Target, an Alteromonas protein containing an antitoxin Xre/MbcA/ParS-like toxin-binding domain: MTNAELVELLGISVSTLSRRANAGKLGVGESEKVVRLVQMINAGITLFDGNKEKAMSWLKSPSRGLNGIQPITMISTYAGTSEVLAFIGRLEHGVYC

Starting binder, a 122-residue nanobody: QVQLQESGGGLVQPGGSLTLSCAASGYDSFVFYTGWFRQAPGKENEGVAAILSFAGRTTYADSVKGRFTISRDNAKDTVYLRMNSLKPEDTAIYYCASTDDDDFFPKNAHYWGQGTQVTVSS

Predicted structure:
Amino acid sequence: MTNAELVELLGISVSTLSRRANAGKLGVGESEKVVRLVQMINAGITLFDGNKEKAMSWLKSPSRGLNGIQPITMISTYAGTSEVLAFIGRLEHGVYC
Amino acid sequence: QVQLQESGGGLVQPGGSLTLSCAASGYDSFVFYTGWFRQAPGKENEGVAAILSFAGRTTYADSVKGRFTISRDNAKDTVYLRMNSLKPEDTAIYYCASTDDDDFFPKNAHYWGQGTQVTVSS
């Protein structure tokens, strides 16, 4: 994940992100979004069998199974993140024949 | 976009074997499941087997477990269904299908092949 992508997703400036990261201080809301982002990215990488490029490409692309929403933008809420993680879970654990 | 082409169907005696192939082209989307449905005359469409494209996890209908094997050649974007110990009740049109959704039901399969006939008869 680039710093520019983090800035866009977290809604803070590059200088603010850099300053807070250097001081080891993200606000509670910012820290929670970072945790959700890491969870989602790791789940995506696992889904794509370790292929980070395909995982990031999918996370940034509109997904039909998520009503045309880009999965990565859903980190803005806990509910949105949970929805993406559940979708990934169904792909990994449930195939219905 | 995505096009699925089945091959390998035909007439075979009971106890025989066939291998179906499903070659995919035009992939520019994230297809999660590829697999097979079949439809016998007068019956509903039935899921046979599916494979998760990137993790390789497979699932099978109870009626084919132990006899059928689904596999994927990642280099060729081709999915295979090896059918052993074929029975007359396996006679059907077999359709390759794929989806970018989180389950593999006929209503959620977005891409379909044209079908290939498998007939098991003496």

The site comprises helical target residues L47, F48, K54, S57, W58, F87 and R90 to H93, and loop residues D49, S61 to G65 and G94 to C97. Nanobody numbering is sequential, and residues are the binder's unless marked as the target's. All structures and binding effects here are computed, not measured.

Each design edits the incumbent, the best design so far. The first incumbent is the starting nanobody, which has no reliable pose.

## Design 1

D102Q and F105I alter CDR3, where neither old residue has a known contact. Predicted affinity is essentially unchanged. The pose stays uncertain, and the starting nanobody is kept.

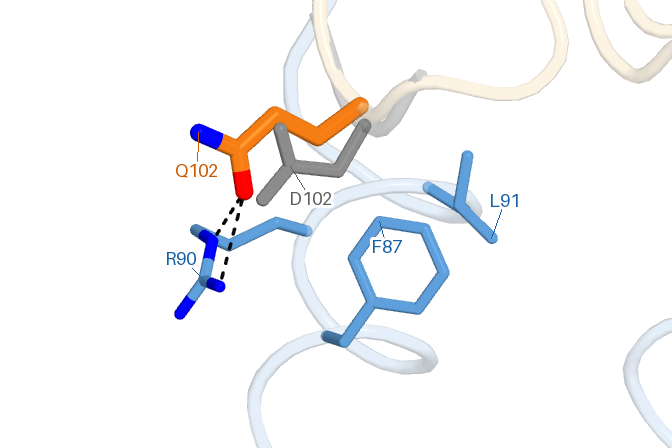
D102Q is shown near target F87, R90 and L91, with the old side chain gray, the new one orange and target residues blue. These views use one predicted model apiece and draw its polar contacts as dashes; only those that persist from model to model count as bonds in the text.

## Design 2

S29D and F30Y in CDR1 join F54L in CDR2, again without established contacts. The calculation disfavors the set. No trustworthy pose emerges to explain why.

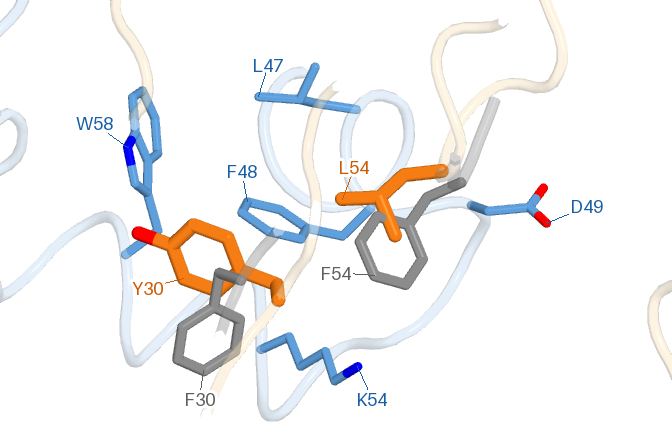
F30Y and F54L are shown near target F48, K54 and W58, with the old binder overlaid on the new pose.

## Design 3

D101N and D103R replace two CDR3 aspartates whose partners are unknown. This design comes out ahead in the prediction and becomes the incumbent. A pose now emerges, with N101 grazing target G65, F87 and L91, and R103 grazing target R90 and V95. Reducing the loop's negative charge may help, though such light contacts explain little.

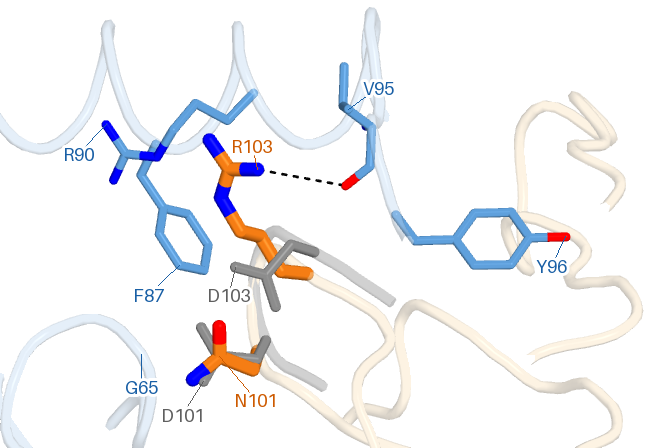
D101N and D103R are shown with target G65, F87, R90 and V95.

## Design 4

The edits are Y33W and F104L. Y33, in CDR1, packs against target L91 and hydrogen-bonds to its backbone, while F104 in CDR3 rests on target Y96. The prediction is level, so the incumbent stays. W33 meets target Y96, F105 leaves it, and L104 forms a backbone hydrogen bond with target C97. Gains and losses may cancel.

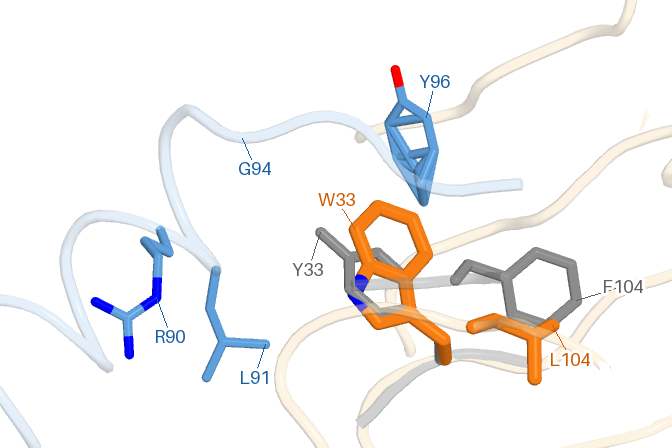
Y33W and F104L are shown near target L91 and Y96.

## Design 5

A50P changes a CDR2 residue with no lasting target contact. Predicted affinity holds steady, and the edit is not kept. Proline makes no lasting contact either, which probably explains the tolerance.

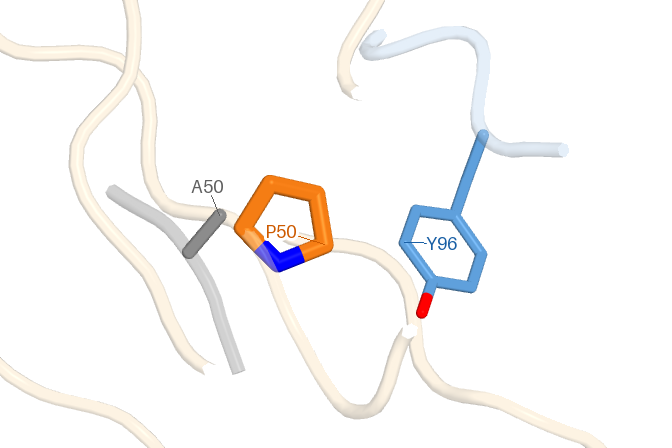
A50P is shown with target Y96.

## Design 6

F30S removes a CDR1 ring that lies against target F48, S57, W58 and S61. It comes out behind in the prediction, and the pose becomes unreliable. Small, polar serine probably cannot cover this partly aromatic patch.

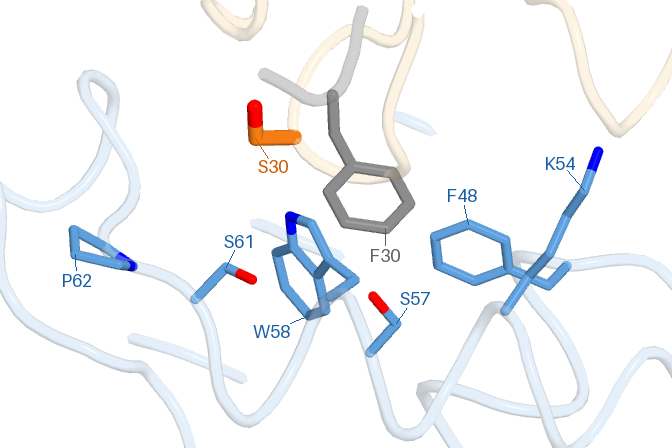
F30S is shown near target F48, S57, W58 and S61.

## Design 7

D100S and F104L change CDR3 residues that lean on target R64 and Y96, respectively. Predicted affinity decreases sharply, leaving no dependable pose. F104L was tolerated in design 4, so suspicion falls on losing the acid beside target R64, although D100S is not tested alone.

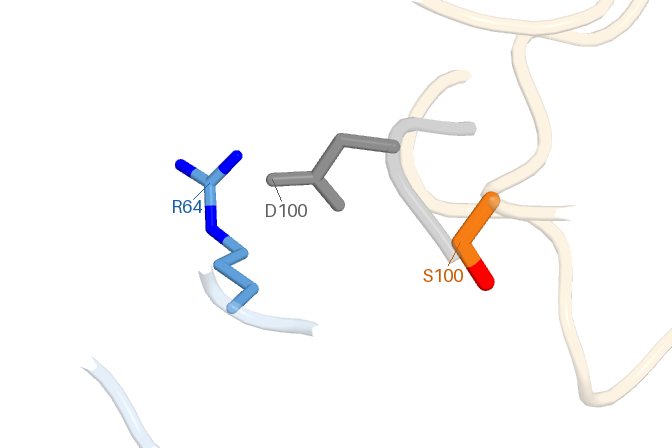
D100S is overlaid on the earlier pose beside target R64.

## Design 8

R103I replaces an arginine that only brushes target R90 and V95. The calculation has no clear preference, and the incumbent stands. I103 finds no stable partner, while R57 in CDR2 gains packing against target H93. The arginine's contacts seem dispensable.

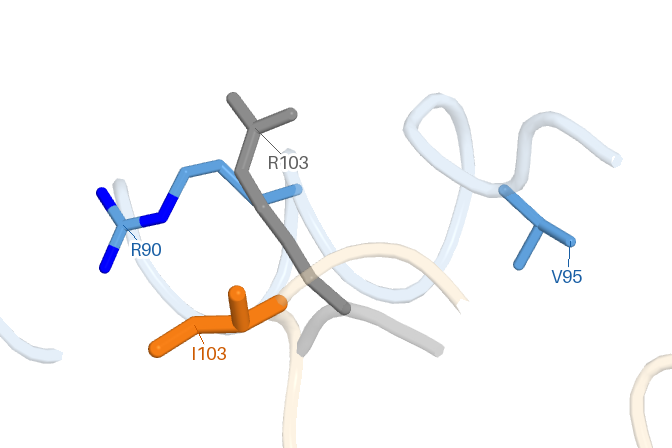
R103I is shown with target R90 and V95.

## Design 9

R103G removes the same lightly touching side chain altogether. Predicted affinity increases, making this the incumbent. G103 just grazes target Y96, while S29 loses its hydrogen bond to target R64, and L52 and F105 lose their packing on target L91 and Y96. These contacts do not explain the gain; glycine may let the loop bend more comfortably.

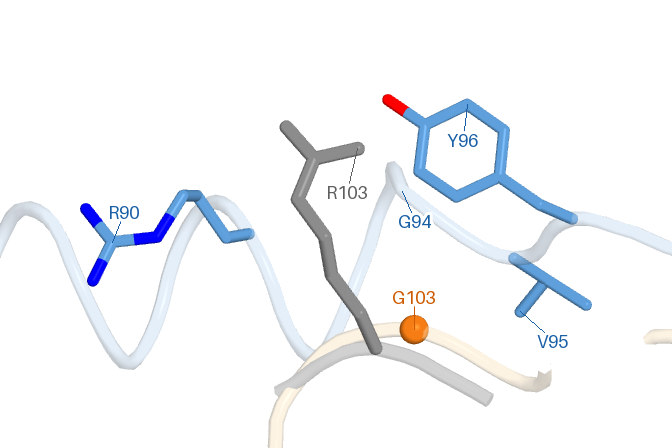
R103G is shown near target R90, V95 and Y96.

## Design 10

Y33K replaces the tyrosine that packs and hydrogen-bonds at target L91, and G103R replaces the glycine skimming target Y96. The pair is disfavored by the calculation, and the pose is uncertain. Lysine may suit the nonpolar surface poorly, but G103R also undoes the previous gain.

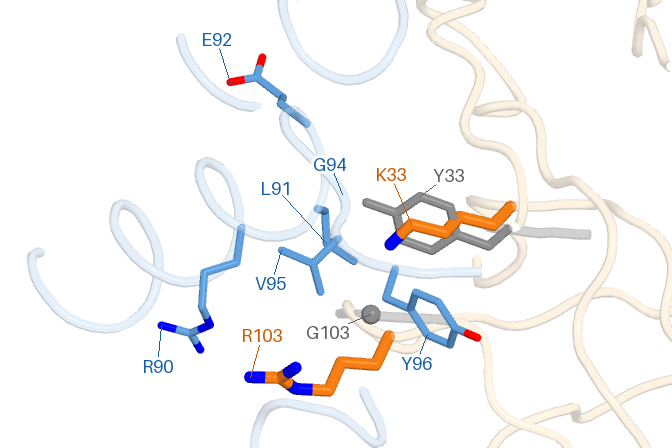
Y33K and G103R are shown near target L91, V95 and Y96.

## Design 11

This design combines Y33P, R57K and D102I. Y33 sits on target L91, and R57 hydrogen-bonds to the backbone of target E92 and lies against target H93. D102 packs among target F87, R90 and L91, forming a salt bridge with R90. The result falls far behind in the prediction, without a credible pose. Losing the salt bridge is one plausible cause, and proline may also distort CDR1.

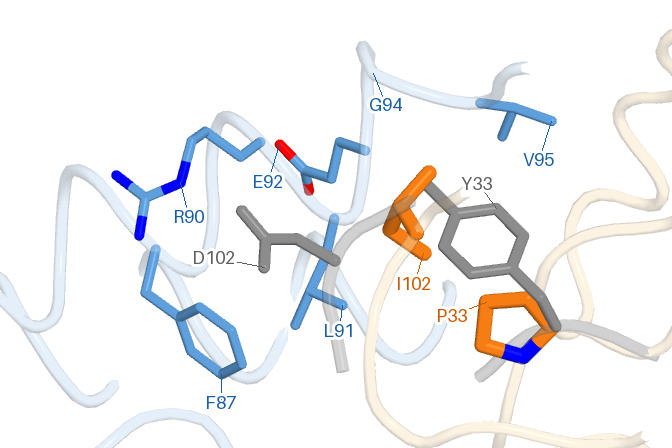
D102I and Y33P are overlaid on the earlier pose near target F87, R90 and L91.

## Design 12

F30Y adds a hydroxyl to the ring lying on target F48, S57 and W58, and G103S changes the glycine beside target Y96. Predicted affinity decreases. Y30 now packs against target K54, S57, W58 and S61 and hydrogen-bonds to S57, while S103 has no persistent contact. Leaving target F48 or losing glycine's flexibility could outweigh the new bond.

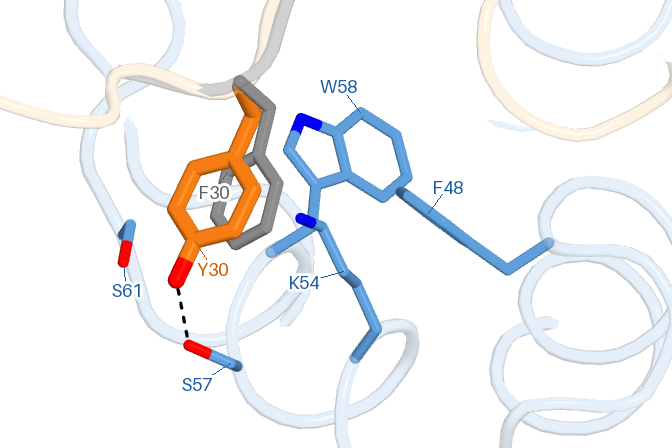
F30Y is shown with target F48, K54, S57, W58 and S61.

## Design 13

F32G removes a CDR1 ring nestled among target L47, F48, W58 and L91, while N101S shortens a residue grazing target G65, F87 and L91. The calculation strongly disfavors them and finds no settled pose. Emptying that hydrophobic patch is the likelier cause.

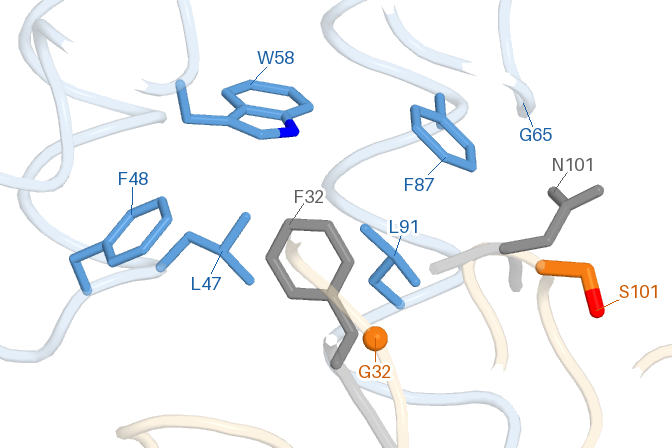
F32G and N101S are shown near target L47, F48, W58, G65 and L91.

## Design 14

The edits are L52I, N101Q and D102Q. L52 in CDR2 brushes target L91 and E92, N101 lightly meets target G65, F87 and L91, and D102 pairs with target R90. Predicted affinity drops steeply, and the pose is unresolved. Neutral glutamine cannot keep the salt bridge, though the other edits may contribute.

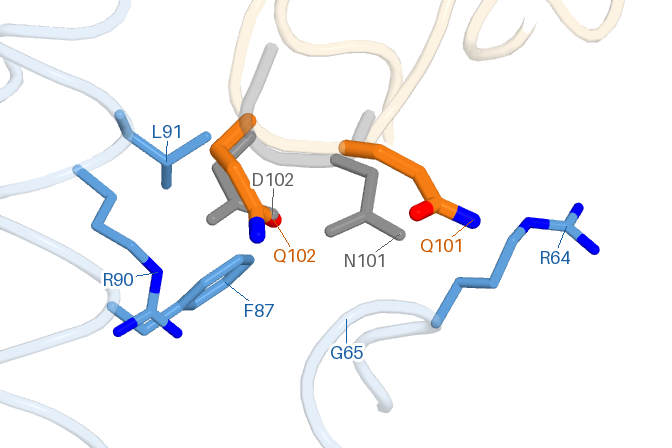
D102Q and N101Q are shown near target G65, F87, R90 and L91.

## Design 15

F30L replaces the ring on target F48, S57 and W58, and D102S removes the acid paired with target R90. This design comes out well behind in the prediction, with no reliable pose. It is the third large loss involving D102, which suggests that the charge matters, although other edits always accompany it.

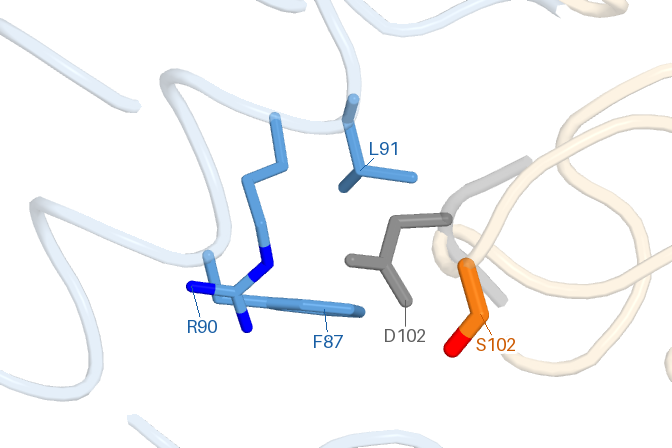
D102S is overlaid on the earlier pose near target F87, R90 and L91.

## Design 16

F32V and Y33V shrink the CDR1 aromatics, and G103R restores arginine. F32 contacts target L47, F48, W58 and L91, Y33 packs and hydrogen-bonds at target L91, and G103 skims target Y96. Predicted affinity increases greatly, and all three edits enter the incumbent.

V32 packs against target F48 and L91, V33 against target V95, and R103 only brushes target Y96. The rest of CDR1 rearranges: Y27 reaches target K54, S29 meets target W58 and hydrogen-bonds to target S61, and F30 leaves its old patch. Compact hydrophobic side chains may let the loop seat better, but no edit can be credited individually.

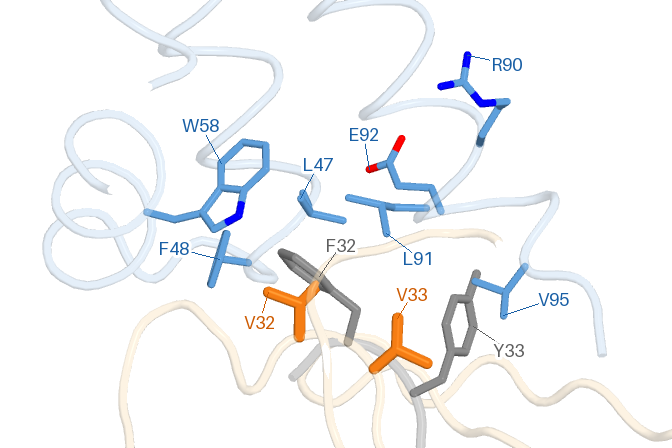
F32V and Y33V are shown near target F48, W58, L91 and V95.

## Design 17

In CDR3, T99E changes a residue barely reaching target R64, and F105L replaces a ring resting on target Y96. The pair is heavily disfavored by the calculation. Neither new residue holds a contact. D100 gains contacts with target W58 and G65, but F30 leaves target P62 and N101 leaves target G65. Lost aromatic packing and a shifted loop may both contribute.

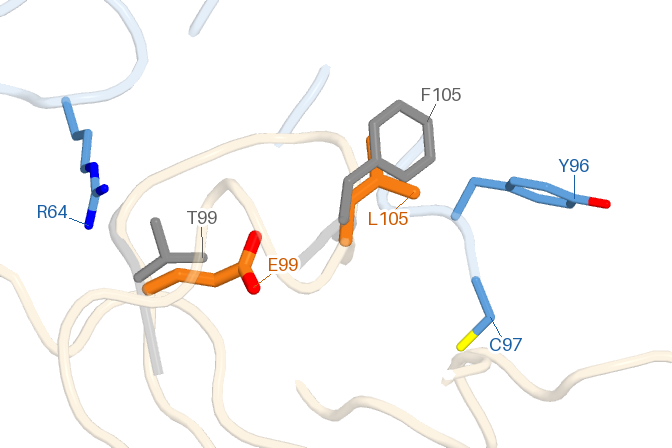
F105L and T99E are shown with target R64, Y96 and C97.

## Design 18

F30Y changes the ring that now rests on target P62 and R64, and N101D restores the acid at a position against target G65. The calculation favors this design, which becomes the incumbent. Y30 keeps target R64 and hydrogen-bonds to the backbone of target P62. D101 stays on target G65, while S29 loses its bond to target S61.

Unlike in design 12, the hydroxyl finds a backbone partner, which may explain the gain. The added acid may also suit the nearby target arginines.

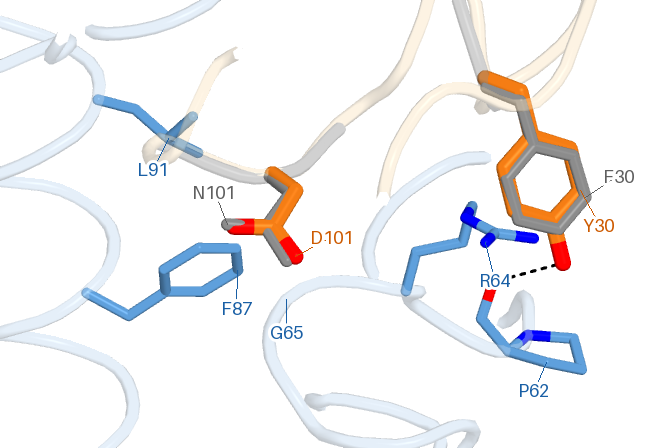
N101D and F30Y are shown near target P62, R64 and G65.

## Design 19

Y27G, F54Y and D101N alter all three loops. Y27 lies against target K54, F54 against target F48 and K54, and D101 against target G65. The design ends up far behind in the prediction. G27 makes no lasting contact, Y54 keeps the same partners, and N101 only grazes target L91. Y30 moves from target R64 to W58 and S61, while S29 and R57 lose packing. Removing the Y27 ring or the D101 charge may unsettle the interface.

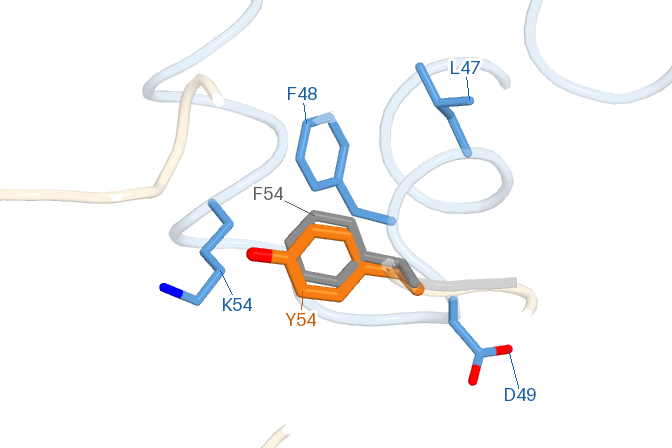
F54Y is shown with target L47, F48, D49 and K54.

## What the target wants

Design 18 is the best overall. It differs from the start by F30Y, F32V, Y33V and D103R, with much higher predicted affinity and a confidently modelled interface.

Final binder: QVQLQESGGGLVQPGGSLTLSCAASGYDSYVVVTGWFRQAPGKENEGVAAILSFAGRTTYADSVKGRFTISRDNAKDTVYLRMNSLKPEDTAIYYCASTDDDRFFPKNAHYWGQGTQVTVSS

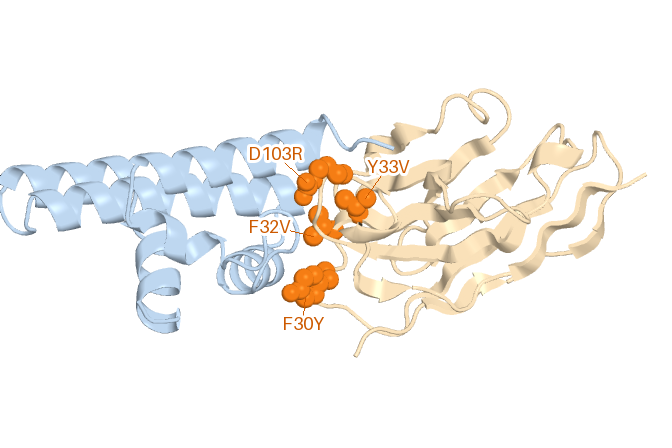
The final complex shows the target in pale blue and the binder in pale orange, with side chains that differ from the start as orange spheres.

The predictions favor compact hydrophobic residues at 32 and 33, covering target F48, L91 and V95. Aromatic rings surround them: Y27 and F54 at target K54, Y30 at target P62 and R64, and F105 at target Y96.

They also favor an acidic CDR3. D100 hydrogen-bonds to target W58, S63 and the R64 backbone, and D102 forms a salt bridge with target R90. Further support comes from R57 at target E92 and H93, H110 at target R64, and a framework salt bridge between K76 and target D49. Position 103 makes little contact, and its best residue seems to depend on the surroundings.

The calculations argue against serine at 30, the clearest single-edit loss. On weaker evidence from combined edits, they also discourage neutralizing D100 or D102, glycine at 27 or 32, lysine or proline at 33, and giving up the ring at 105.